# An antibody Fv against a bacterial arsenate reductase family protein

Our target is a bacterial protein of the arsenate reductase family. The site is a largely helical surface, mixing leucines with charged side chains and bordered by loops.

Here is the target: MYDFYWYPKCSTCRKAKAKLDELGIDYQAIDLKETPPSQKNFEKWFKEADFPIKKFFNTSGLVYRDLNLKDKLATLSEKEMAELLSSNGMLIKRPLLVKNGQVQQIGFKESSYEKI

And here is our starting Fv: VH: EVQLVESGGGLVQPGGSLRLSCAASGFDSFVPVKNWVRQAPGKGLEWVGEISVLFNVSTTHYAESVKGRFTISRDDSKNSLYLQMNSLKTEDTAVYYCARRVYFLYPGGDSFNGMDPWGQGTTVTVSS VL: DIVMTQTPLSLSVTPGQPASISCKSSQSLFFDDGEVYLNWVLQKPGQSPQRLIYEVSNRASGVPDRFSGSGSGTDFTLKISRVEAEDVGVYYCMQLTGNTTFGQGTKLEIK

Predicted structure:
């Protein structure tokens, strides 16, 4: 079973959710704004996942801009970045697809979802 | 509950300097974006500038009307925000407010973008 | 900077009657995150500004439900269904999509 972290107002997230339904994938939808992954989840994923840490950030979002993360991100430790992502779900790149505690997809690419 | 109290306003001649303080009280465990906003007599609100603080890293932005003359800084040991105003002009006469950018409170708190609370304001008068 | 234009700049209302304030932005306030960062602030006579409405339509804590906000993109409205004496003051729209800017303010008076 997959954990699907999404923001319901995001059109990209709605497309991804519709694709999971079409594919008949068993998943639990988790509202990113209300229930972001924990700091420990991000710390684990930073070390284990095949994604650059920056990929986890919603770099086009208002929160990323307002915190000036473009200029600050390289100066933050992994622990600090994990704390930040877990403290505000709007900072997290969405949708986020997780299976068995392992990050499967960050963002939505239809061709990638079709291979699930 | 977070409360903001400005101080340091006063009467100053054109070309002079003042330093305003904004002291925060109450619990504020997350590093927020904080703002200075001013209001000239009988006029509307005008944003002056902001400081964004993450851990030990800060970034500032200013309105064009004050850039190069005003500097925002902080002192974490005193939970205080400062506005250093140099080369003051009569147009800088205003009540100066500090305001916290309400960003998010976890778990179960507000998770939106707005300004709350606002301080009571401190008056700066620039005249000969 | 994003210019915020309020109309009317002054409004005189009989108690119990509705009031409506328009705010228009020079460019869309819509963000890719699905939110519109348009707020309303009230400054009562002799007081500092206080938050009224956030993210277009959400009332801040303690704000009566006679206040409602609406709009999208560039056009926003604050409505008071029945104006009361305590509602007097200056209402500002404020956007946080770009550098913070405010509308000119709308002064609400009781006639």
């Amino acid at each position: 079973m997959y954990d699907f972290y999404w923001y319901p107002k995001c059109s990209t997230c709605r497309k991804a959710k519709a694709k999971l339904d079409e594919l008949g994938i068993d998943y639990q939808a988790i509202d990113l704004k209300e229930t972001p992954p924990s700091q420990k989840n991000f710390e684990k994923w930073f070390k284990e996942a095949d994604f650059p840490i920056k990929k986890f950030f919603n770099t086009s979002g208002l929160v990323y801009r307002d915190l000036n993360l473009k200029d600050k991100l390289a100066t933050l430790s992994e622990k600090e970045m994990a704390e930040l992502l877990s403290s505000n779900g709007m900072l997290i790149k969405r949708p986020l697809l997780v299976k068995n505690g392992q990050v499967q997809q960050i963002g939505f690419k239809e061709s990638s979802y079709e291979k699930i | 509950e977070v409360q903001l109290v400005e101080s340091g306003g006063g009467l100053v001649q054109p070309g002079g300097s003042l330093r305003l303080s904004c002291a925060a009280s109450g619990f504020d465990s997350f590093v927020p974006v904080k703002n200075w906003v001013r209001q000239a007599p009988g006029k509307g609100l005008e944003w002056v500038g902001e400081i964004s603080v993450l851990f030990n890293v800060s970034t500032t932005h200013y309105a064009e009307s004050v850039k190069g003359r005003f500097t925002i800084s902080r002192d974490d040991s005193k939970n205080s925000l400062y506005l250093q105003m140099n080369s003051l002009k009569t147009e800088d006469t205003a009540v100066y407010y500090c305001a916290r950018r309400v960003y998010f409170l976890y778990p179960g708190g507000d998770s939106f973008n707005g300004m709350d609370p606002w301080g009571q304001g401190t008056t700066v008068t620039v005249s000969s | 900077d994003i210019v915020m234009t309020q109309t009317p700049l002054s409004l005189s209302v009989t108690p119990g009657q509705p009031a409506s304030i328009s705010c228009k932005s020079s460019q869309s306030l819509f963000f890719d995150d699905g939110e519109v960062y348009l707020n309303w602030v009230l400054q009562k006579p002799g007081q500092s500004p206080q938050r009224l409405i956030y993210e277009v339509s959400n009332r801040a804590s303690g704000v009566p439900d006679r206040f409602s906000g609406s709009g999208s993109g560039t056009d926003f409205t604050l409505k008071i269904s029945r104006v009361e004496a305590e509602d007097v003051g200056v209402y500002y729209c404020m956007q946080l999509t770009g550098n913070t800017t405010f509308g000119q303010g709308t002064k609400l008076e009781i006639k």

Numbering runs sequentially along each chain, without an antibody scheme. Every structure and outcome you will meet is computed, not measured.

At the start, heavy-chain CDR-H2 lies against target L67, K72 and L76, CDR-H3 meets target D66, and light-chain CDR-L1 covers target L62.

## The light-chain loops and the heavy-chain rim

Our first candidate, light-chain F31H + L96Q, is predicted to behave as a compromised binder. Light-chain F31 rested on target G61, L62 and R65, while the backbone of L96 hydrogen-bonded to that arginine. Neither replacement can be placed reliably, so the contacts offer no explanation.

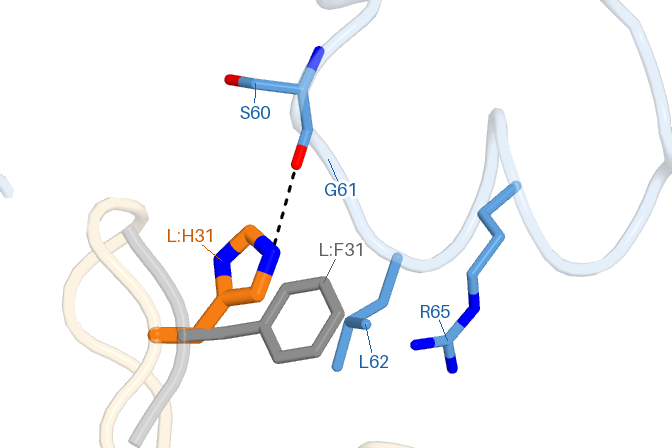
Light-chain F31H near target S60, G61, L62 and R65, with the old side chain gray, the new one orange and target residues blue. Only one of the repeated predictions is pictured each time, with dashes for its possible hydrogen bonds; some don't hold up in repeat predictions, and the text doesn't count them.

Heavy-chain F30N, modelled in complex with the target, is seemingly no different as a binder. The phenylalanine touched target L84, and the asparagine finds no lasting partner, so that contact looks dispensable.

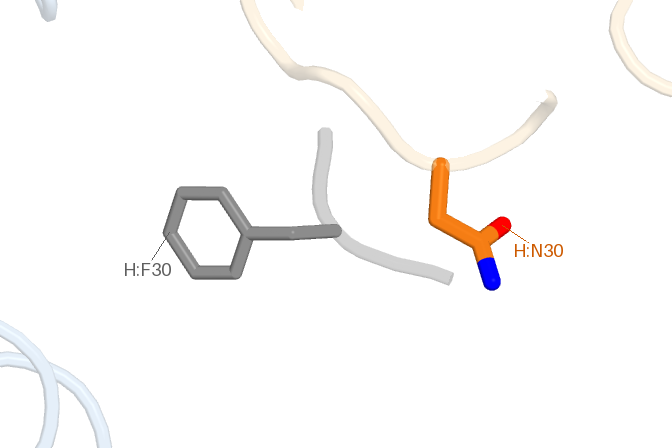
Heavy-chain F30N, with the old binder overlaid on the new pose and no target residue near enough to draw.

For heavy-chain Y106H + light-chain L96Y, the computed verdict is inconsequential. Either ring at heavy-chain 106 only grazes target S87. Light-chain 96 trades its backbone bond to target R65 for packing against L62, while heavy-chain S52 loses its bonds to target K72. Perhaps these changes cancel.

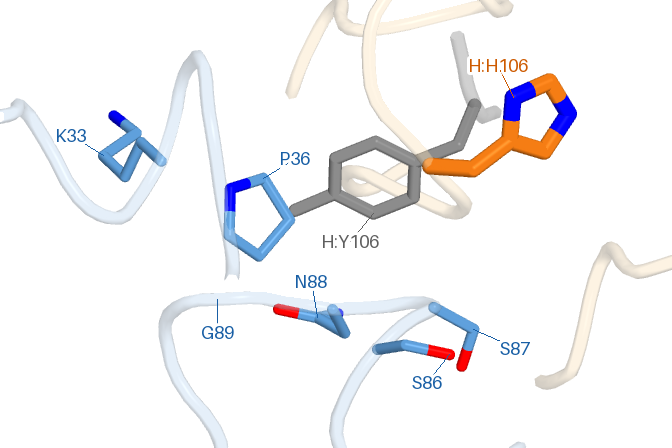
Heavy-chain Y106H near target K33, P36, S87 and N88.

Heavy-chain V57W + light-chain D33V is predicted to match the running best. The tryptophan lies against target K72, as the valine did, and light-chain 33 shifts from target M90 to C10. Light-chain D32 gains a salt bridge to target R94, but heavy-chain S52 again loses hydrogen bonds, possibly another even trade.

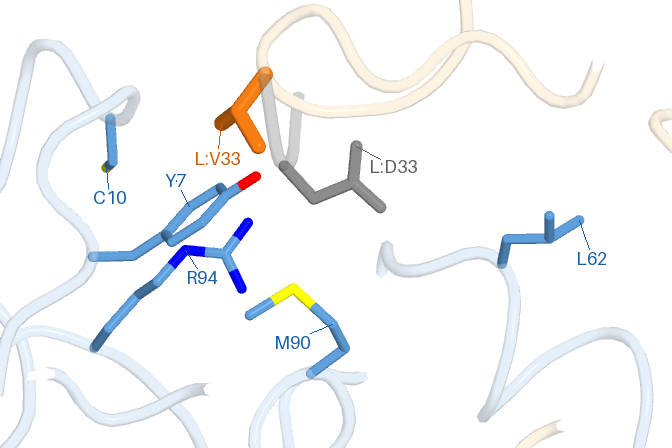
Light-chain D33V among target Y7, C10, M90 and R94.

Heavy-chain S111D + light-chain Y37F, modelled with the target, seems a weaker binder. The serine brushed target K33, and the tyrosine leaned on target L62. The new pose is too uncertain to interpret, and we cannot separate the edits. Our starting design remains the running best.

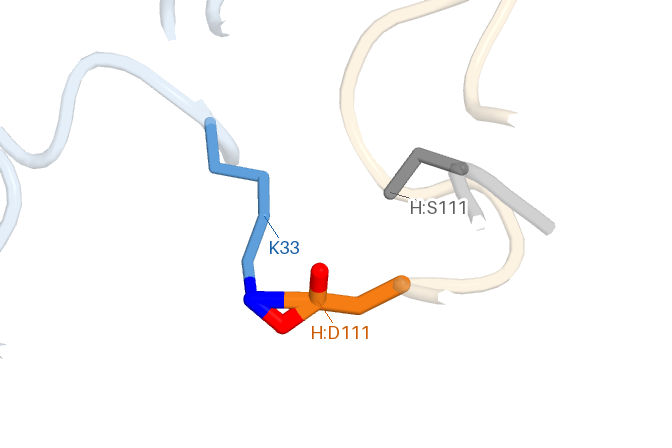
Heavy-chain S111D beside target K33.

## The light chain around target L62

For light-chain F31H alone, the computed verdict is beneficial, and it becomes the running best. Histidine keeps the packing against target G61 and L62 but leaves R65. Hydrogen bonds appear from light-chain D33 to the target L62 backbone and from heavy-chain T59 to target N68. A smaller, polar ring may suit this exposed backbone. Think back to our first candidate: light-chain L96Q now looks like the liability in that pair.

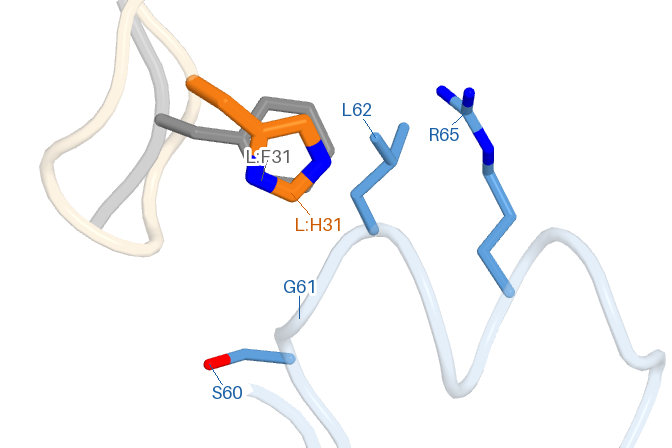
Light-chain F31H beside target S60, G61, L62 and R65.

Light-chain Y37W + T97Y is predicted to behave as an improved binder, and we carry both edits forward. Tryptophan extends the packing from target L62 to V63, while light-chain 97 keeps its backbone bond to target R65. Light-chain H31 gains a bond to the target S60 backbone, although some polar contacts elsewhere disappear. Broader hydrophobic cover is a plausible reason, but neither edit can claim the credit alone.

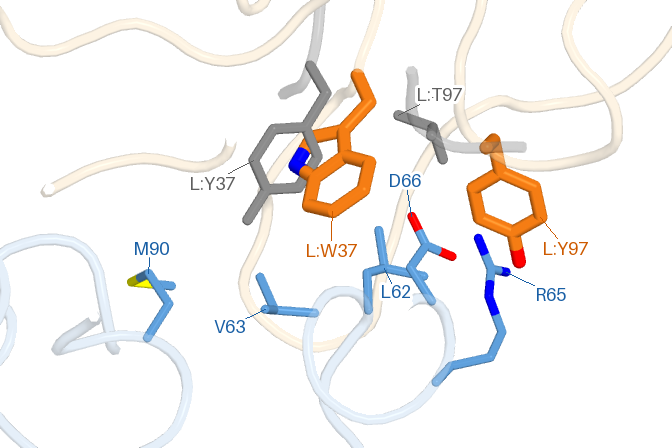
Light-chain Y37W + T97Y with target L62, V63, R65 and D66.

## Side chains across the helical face

Modelled in the complex, heavy-chain F55L + L105T appears to bind more weakly. Leucine at 55 retains target L76 and E80 but loses L84. Threonine at 105 gives up packing against target K33, E34 and P36 for a backbone bond to S87. Either loss of packing could be responsible.

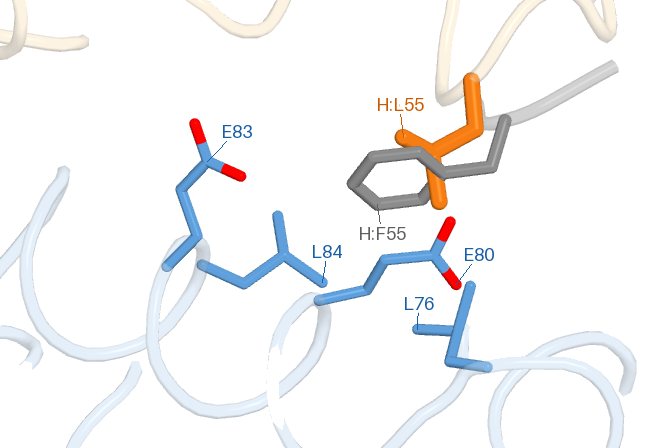
Heavy-chain F55L facing target L76, E80, E83 and L84.

For light-chain W37F, the computed verdict is strongly detrimental. Tryptophan covered target L62 and V63; with phenylalanine, no dependable pose emerges. Notice that both candidates with phenylalanine here have fallen behind. This position may need the greater reach or the polar group that tyrosine and tryptophan offer.

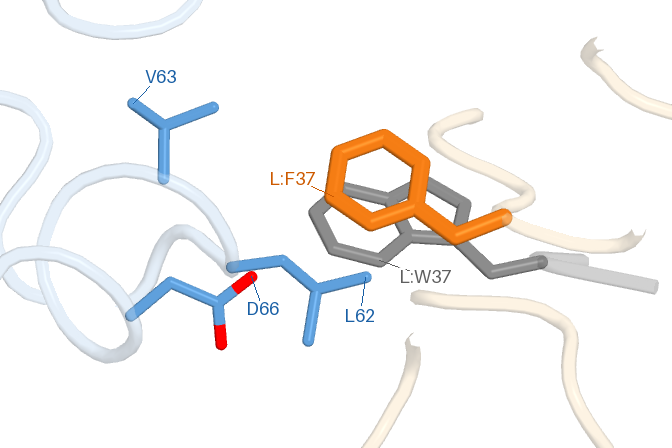
Light-chain W37F beside target L62, V63 and D66.

Heavy-chain N56R is expected to behave much like the running best. Neither side chain holds a steady contact with the target, and extra packing by other residues brings no clear benefit, so we set it aside.

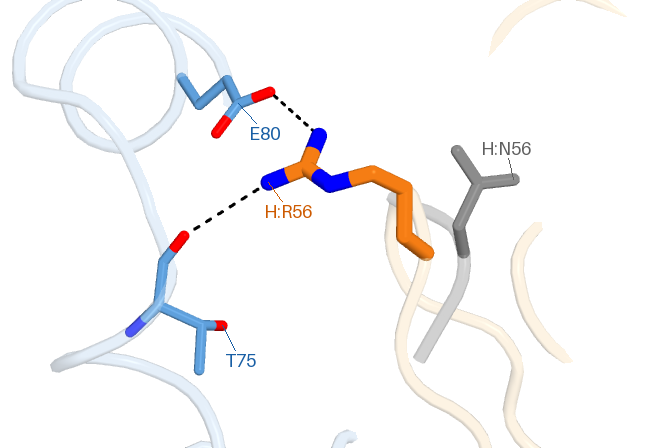
Heavy-chain N56R near target T75 and E80.

## The heavy-chain loops

Heavy-chain F104I, modelled with the target, is seemingly a far weaker binder. The ring lay against target K33 and M90, whereas isoleucine merely skims S87 and N88. Hydrophobicity alone appears insufficient: a short, branched side chain probably cannot span those long lysine and methionine chains.

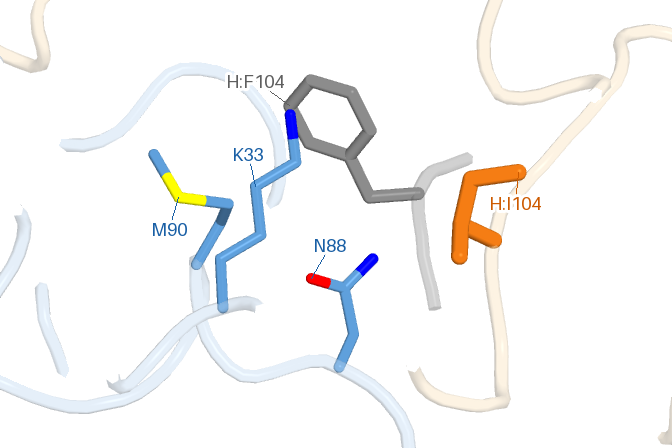
Heavy-chain F104I with target K33, N88 and M90.

For heavy-chain S52Q + N56R, the computed verdict is beneficial, and both edits join the running best. Glutamine preserves serine's hydrogen bond to target K72, reaches the D66 backbone and rests against L67. The arginine now bonds to the target T75 backbone and forms a salt bridge with E80. Since arginine alone made no clear difference, we can infer that glutamine helps, either directly or by positioning its partner.

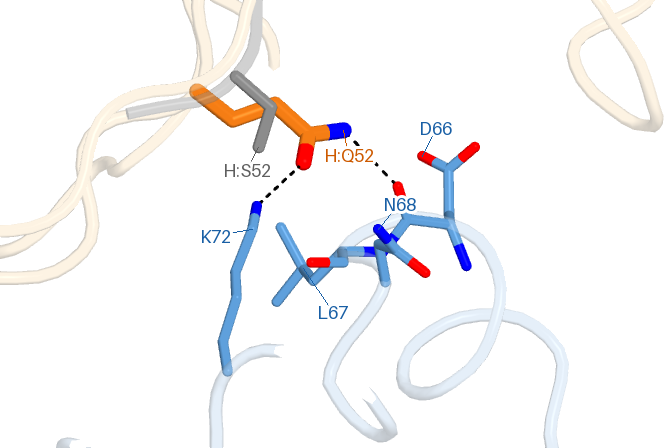
Heavy-chain S52Q among target D66, L67, N68 and K72.

Heavy-chain Q52E + L105T is predicted to behave as a severely compromised binder. Glutamate stays against target L67 and bonds to its backbone, but loses the bonds to D66 and K72. At heavy-chain 105, a glancing contact with target S87 gives way to bonds with the K33 and S87 backbones, while heavy-chain F104 slips off K33. An acid near target D66 may be unwelcome, but L105T has now appeared in two losing pairs, so the blame is unresolved.

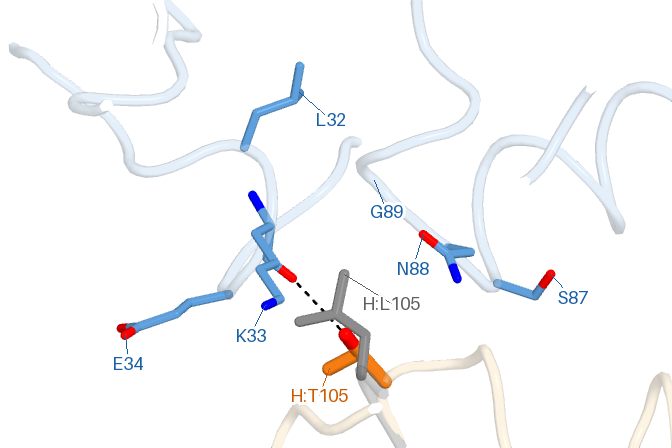
Heavy-chain L105T near target K33, E34, S87 and N88.

Heavy-chain F30N, modelled on the current running best, again seems no different as a binder. Packing against target L84 and S87 is exchanged for packing and a hydrogen bond with E83, apparently an even swap. We keep the phenylalanine.

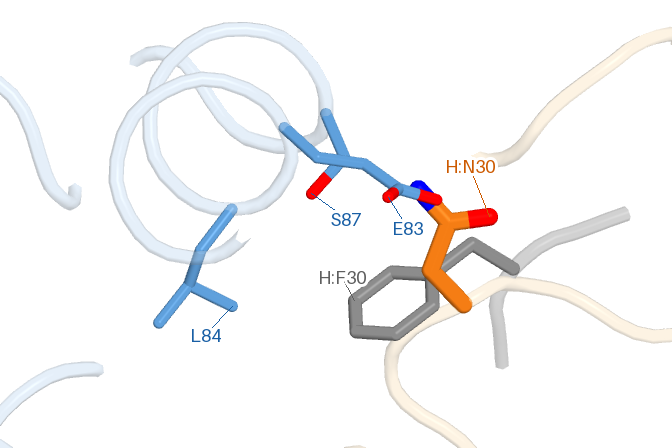
Heavy-chain F30N beside target E83, L84 and S87.

For heavy-chain F30N + F104G, the computed verdict is detrimental. The asparagine hardly reaches target S87, and glycine removes the ring that covered target K33, N88 and M90. Because F30N alone was neutral, the missing ring at 104 is the likelier cause.

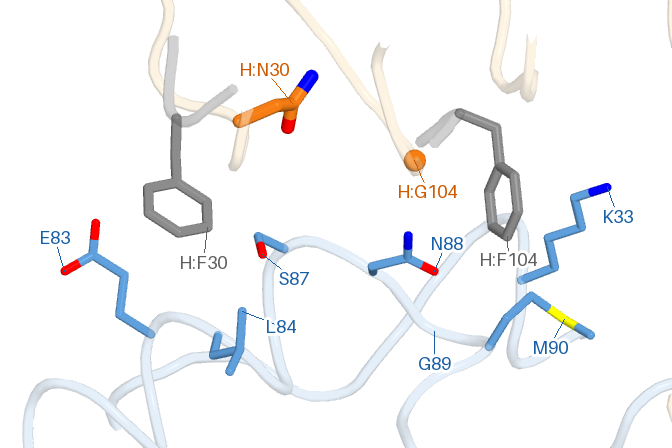
Heavy-chain F30N + F104G with target K33, L84, S87, N88 and M90.

Heavy-chain F30S + F104T is predicted to behave as a poorer binder. Serine leaves target L84 and S87 and just grazes E83; threonine sits against target S87 instead of K33, N88 and M90. Neither edit is isolated, but the result fits a need for the ring at 104.

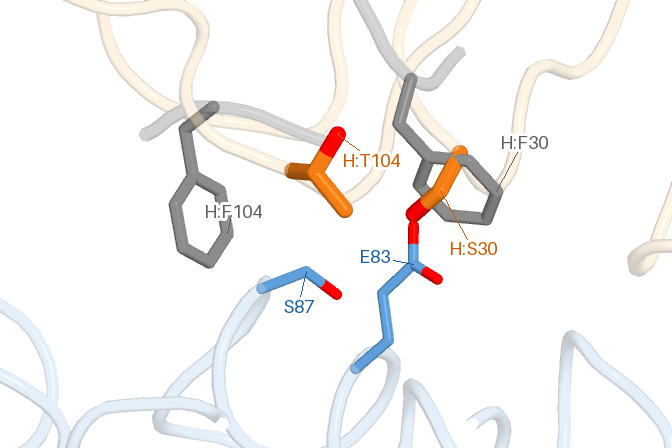
Heavy-chain F30S + F104T near target E83 and S87, with the old binder overlaid on the new pose.

Heavy-chain Y103N + light-chain E35Y, modelled in the complex, looks a much weaker binder. Heavy-chain Y103 covered target V63, D66 and L67 and hydrogen-bonded to D66 and N88; asparagine retains only the L67 contact. Light-chain 35 abandons target Y7, M90 and its salt bridge with K33 to lie against L62. Either loss could be costly, and we keep neither edit.

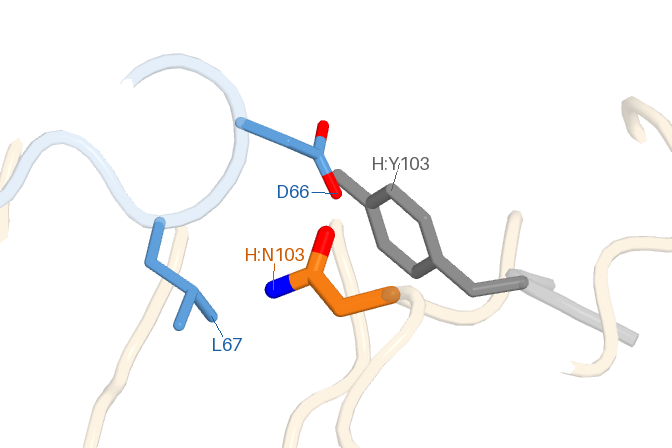
Heavy-chain Y103N near target D66 and L67, with the old binder overlaid on the new pose.

## The whole interface

The overall best carries heavy-chain S52Q + N56R and light-chain F31H + Y37W + T97Y. It is predicted to bind far better than the start, with moderate confidence in the modelled interface.

Here is its sequence: VH: EVQLVESGGGLVQPGGSLRLSCAASGFDSFVPVKNWVRQAPGKGLEWVGEIQVLFRVSTTHYAESVKGRFTISRDDSKNSLYLQMNSLKTEDTAVYYCARRVYFLYPGGDSFNGMDPWGQGTTVTVSS VL: DIVMTQTPLSLSVTPGQPASISCKSSQSLFHDDGEVWLNWVLQKPGQSPQRLIYEVSNRASGVPDRFSGSGSGTDFTLKISRVEAEDVGVYYCMQLYGNTTFGQGTKLEIK

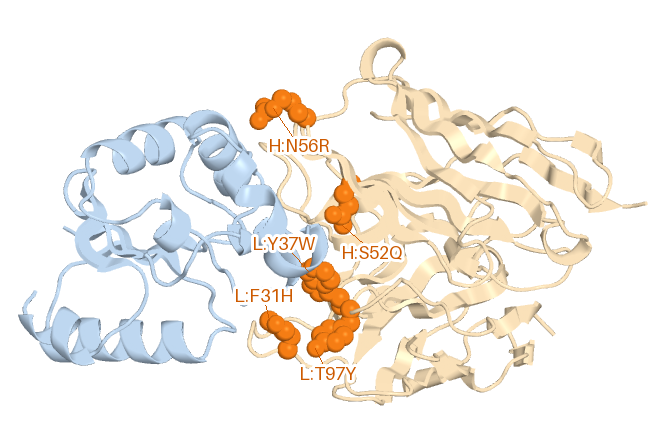
The final complex, with the target pale blue, the binder pale orange and side chains that differ from the start as orange spheres.

So what does this target want? The predictions favor large aromatics at the centre: light-chain W37 over target L62 and V63, heavy-chain F104 across target K33 and M90, and probably heavy-chain Y103 along target V63, D66 and L67.

Around them, they favor well-placed polar groups: light-chain H31 by the target S60 backbone, and heavy-chain Q52 and R56 together, reaching target D66, K72 and E80. Light-chain E35 supplies an acid opposite target K33, and light-chain Y97 adds packing against target L62, though neither is tested alone. Heavy-chain 30 is more forgiving, accepting phenylalanine or asparagine.

The predictions argue against phenylalanine at light-chain 37 and against smaller, non-aromatic residues at heavy-chain 104. On evidence from pairs only, they also suggest caution with light-chain L96Q and heavy-chain Q52E, Y103N and L105T.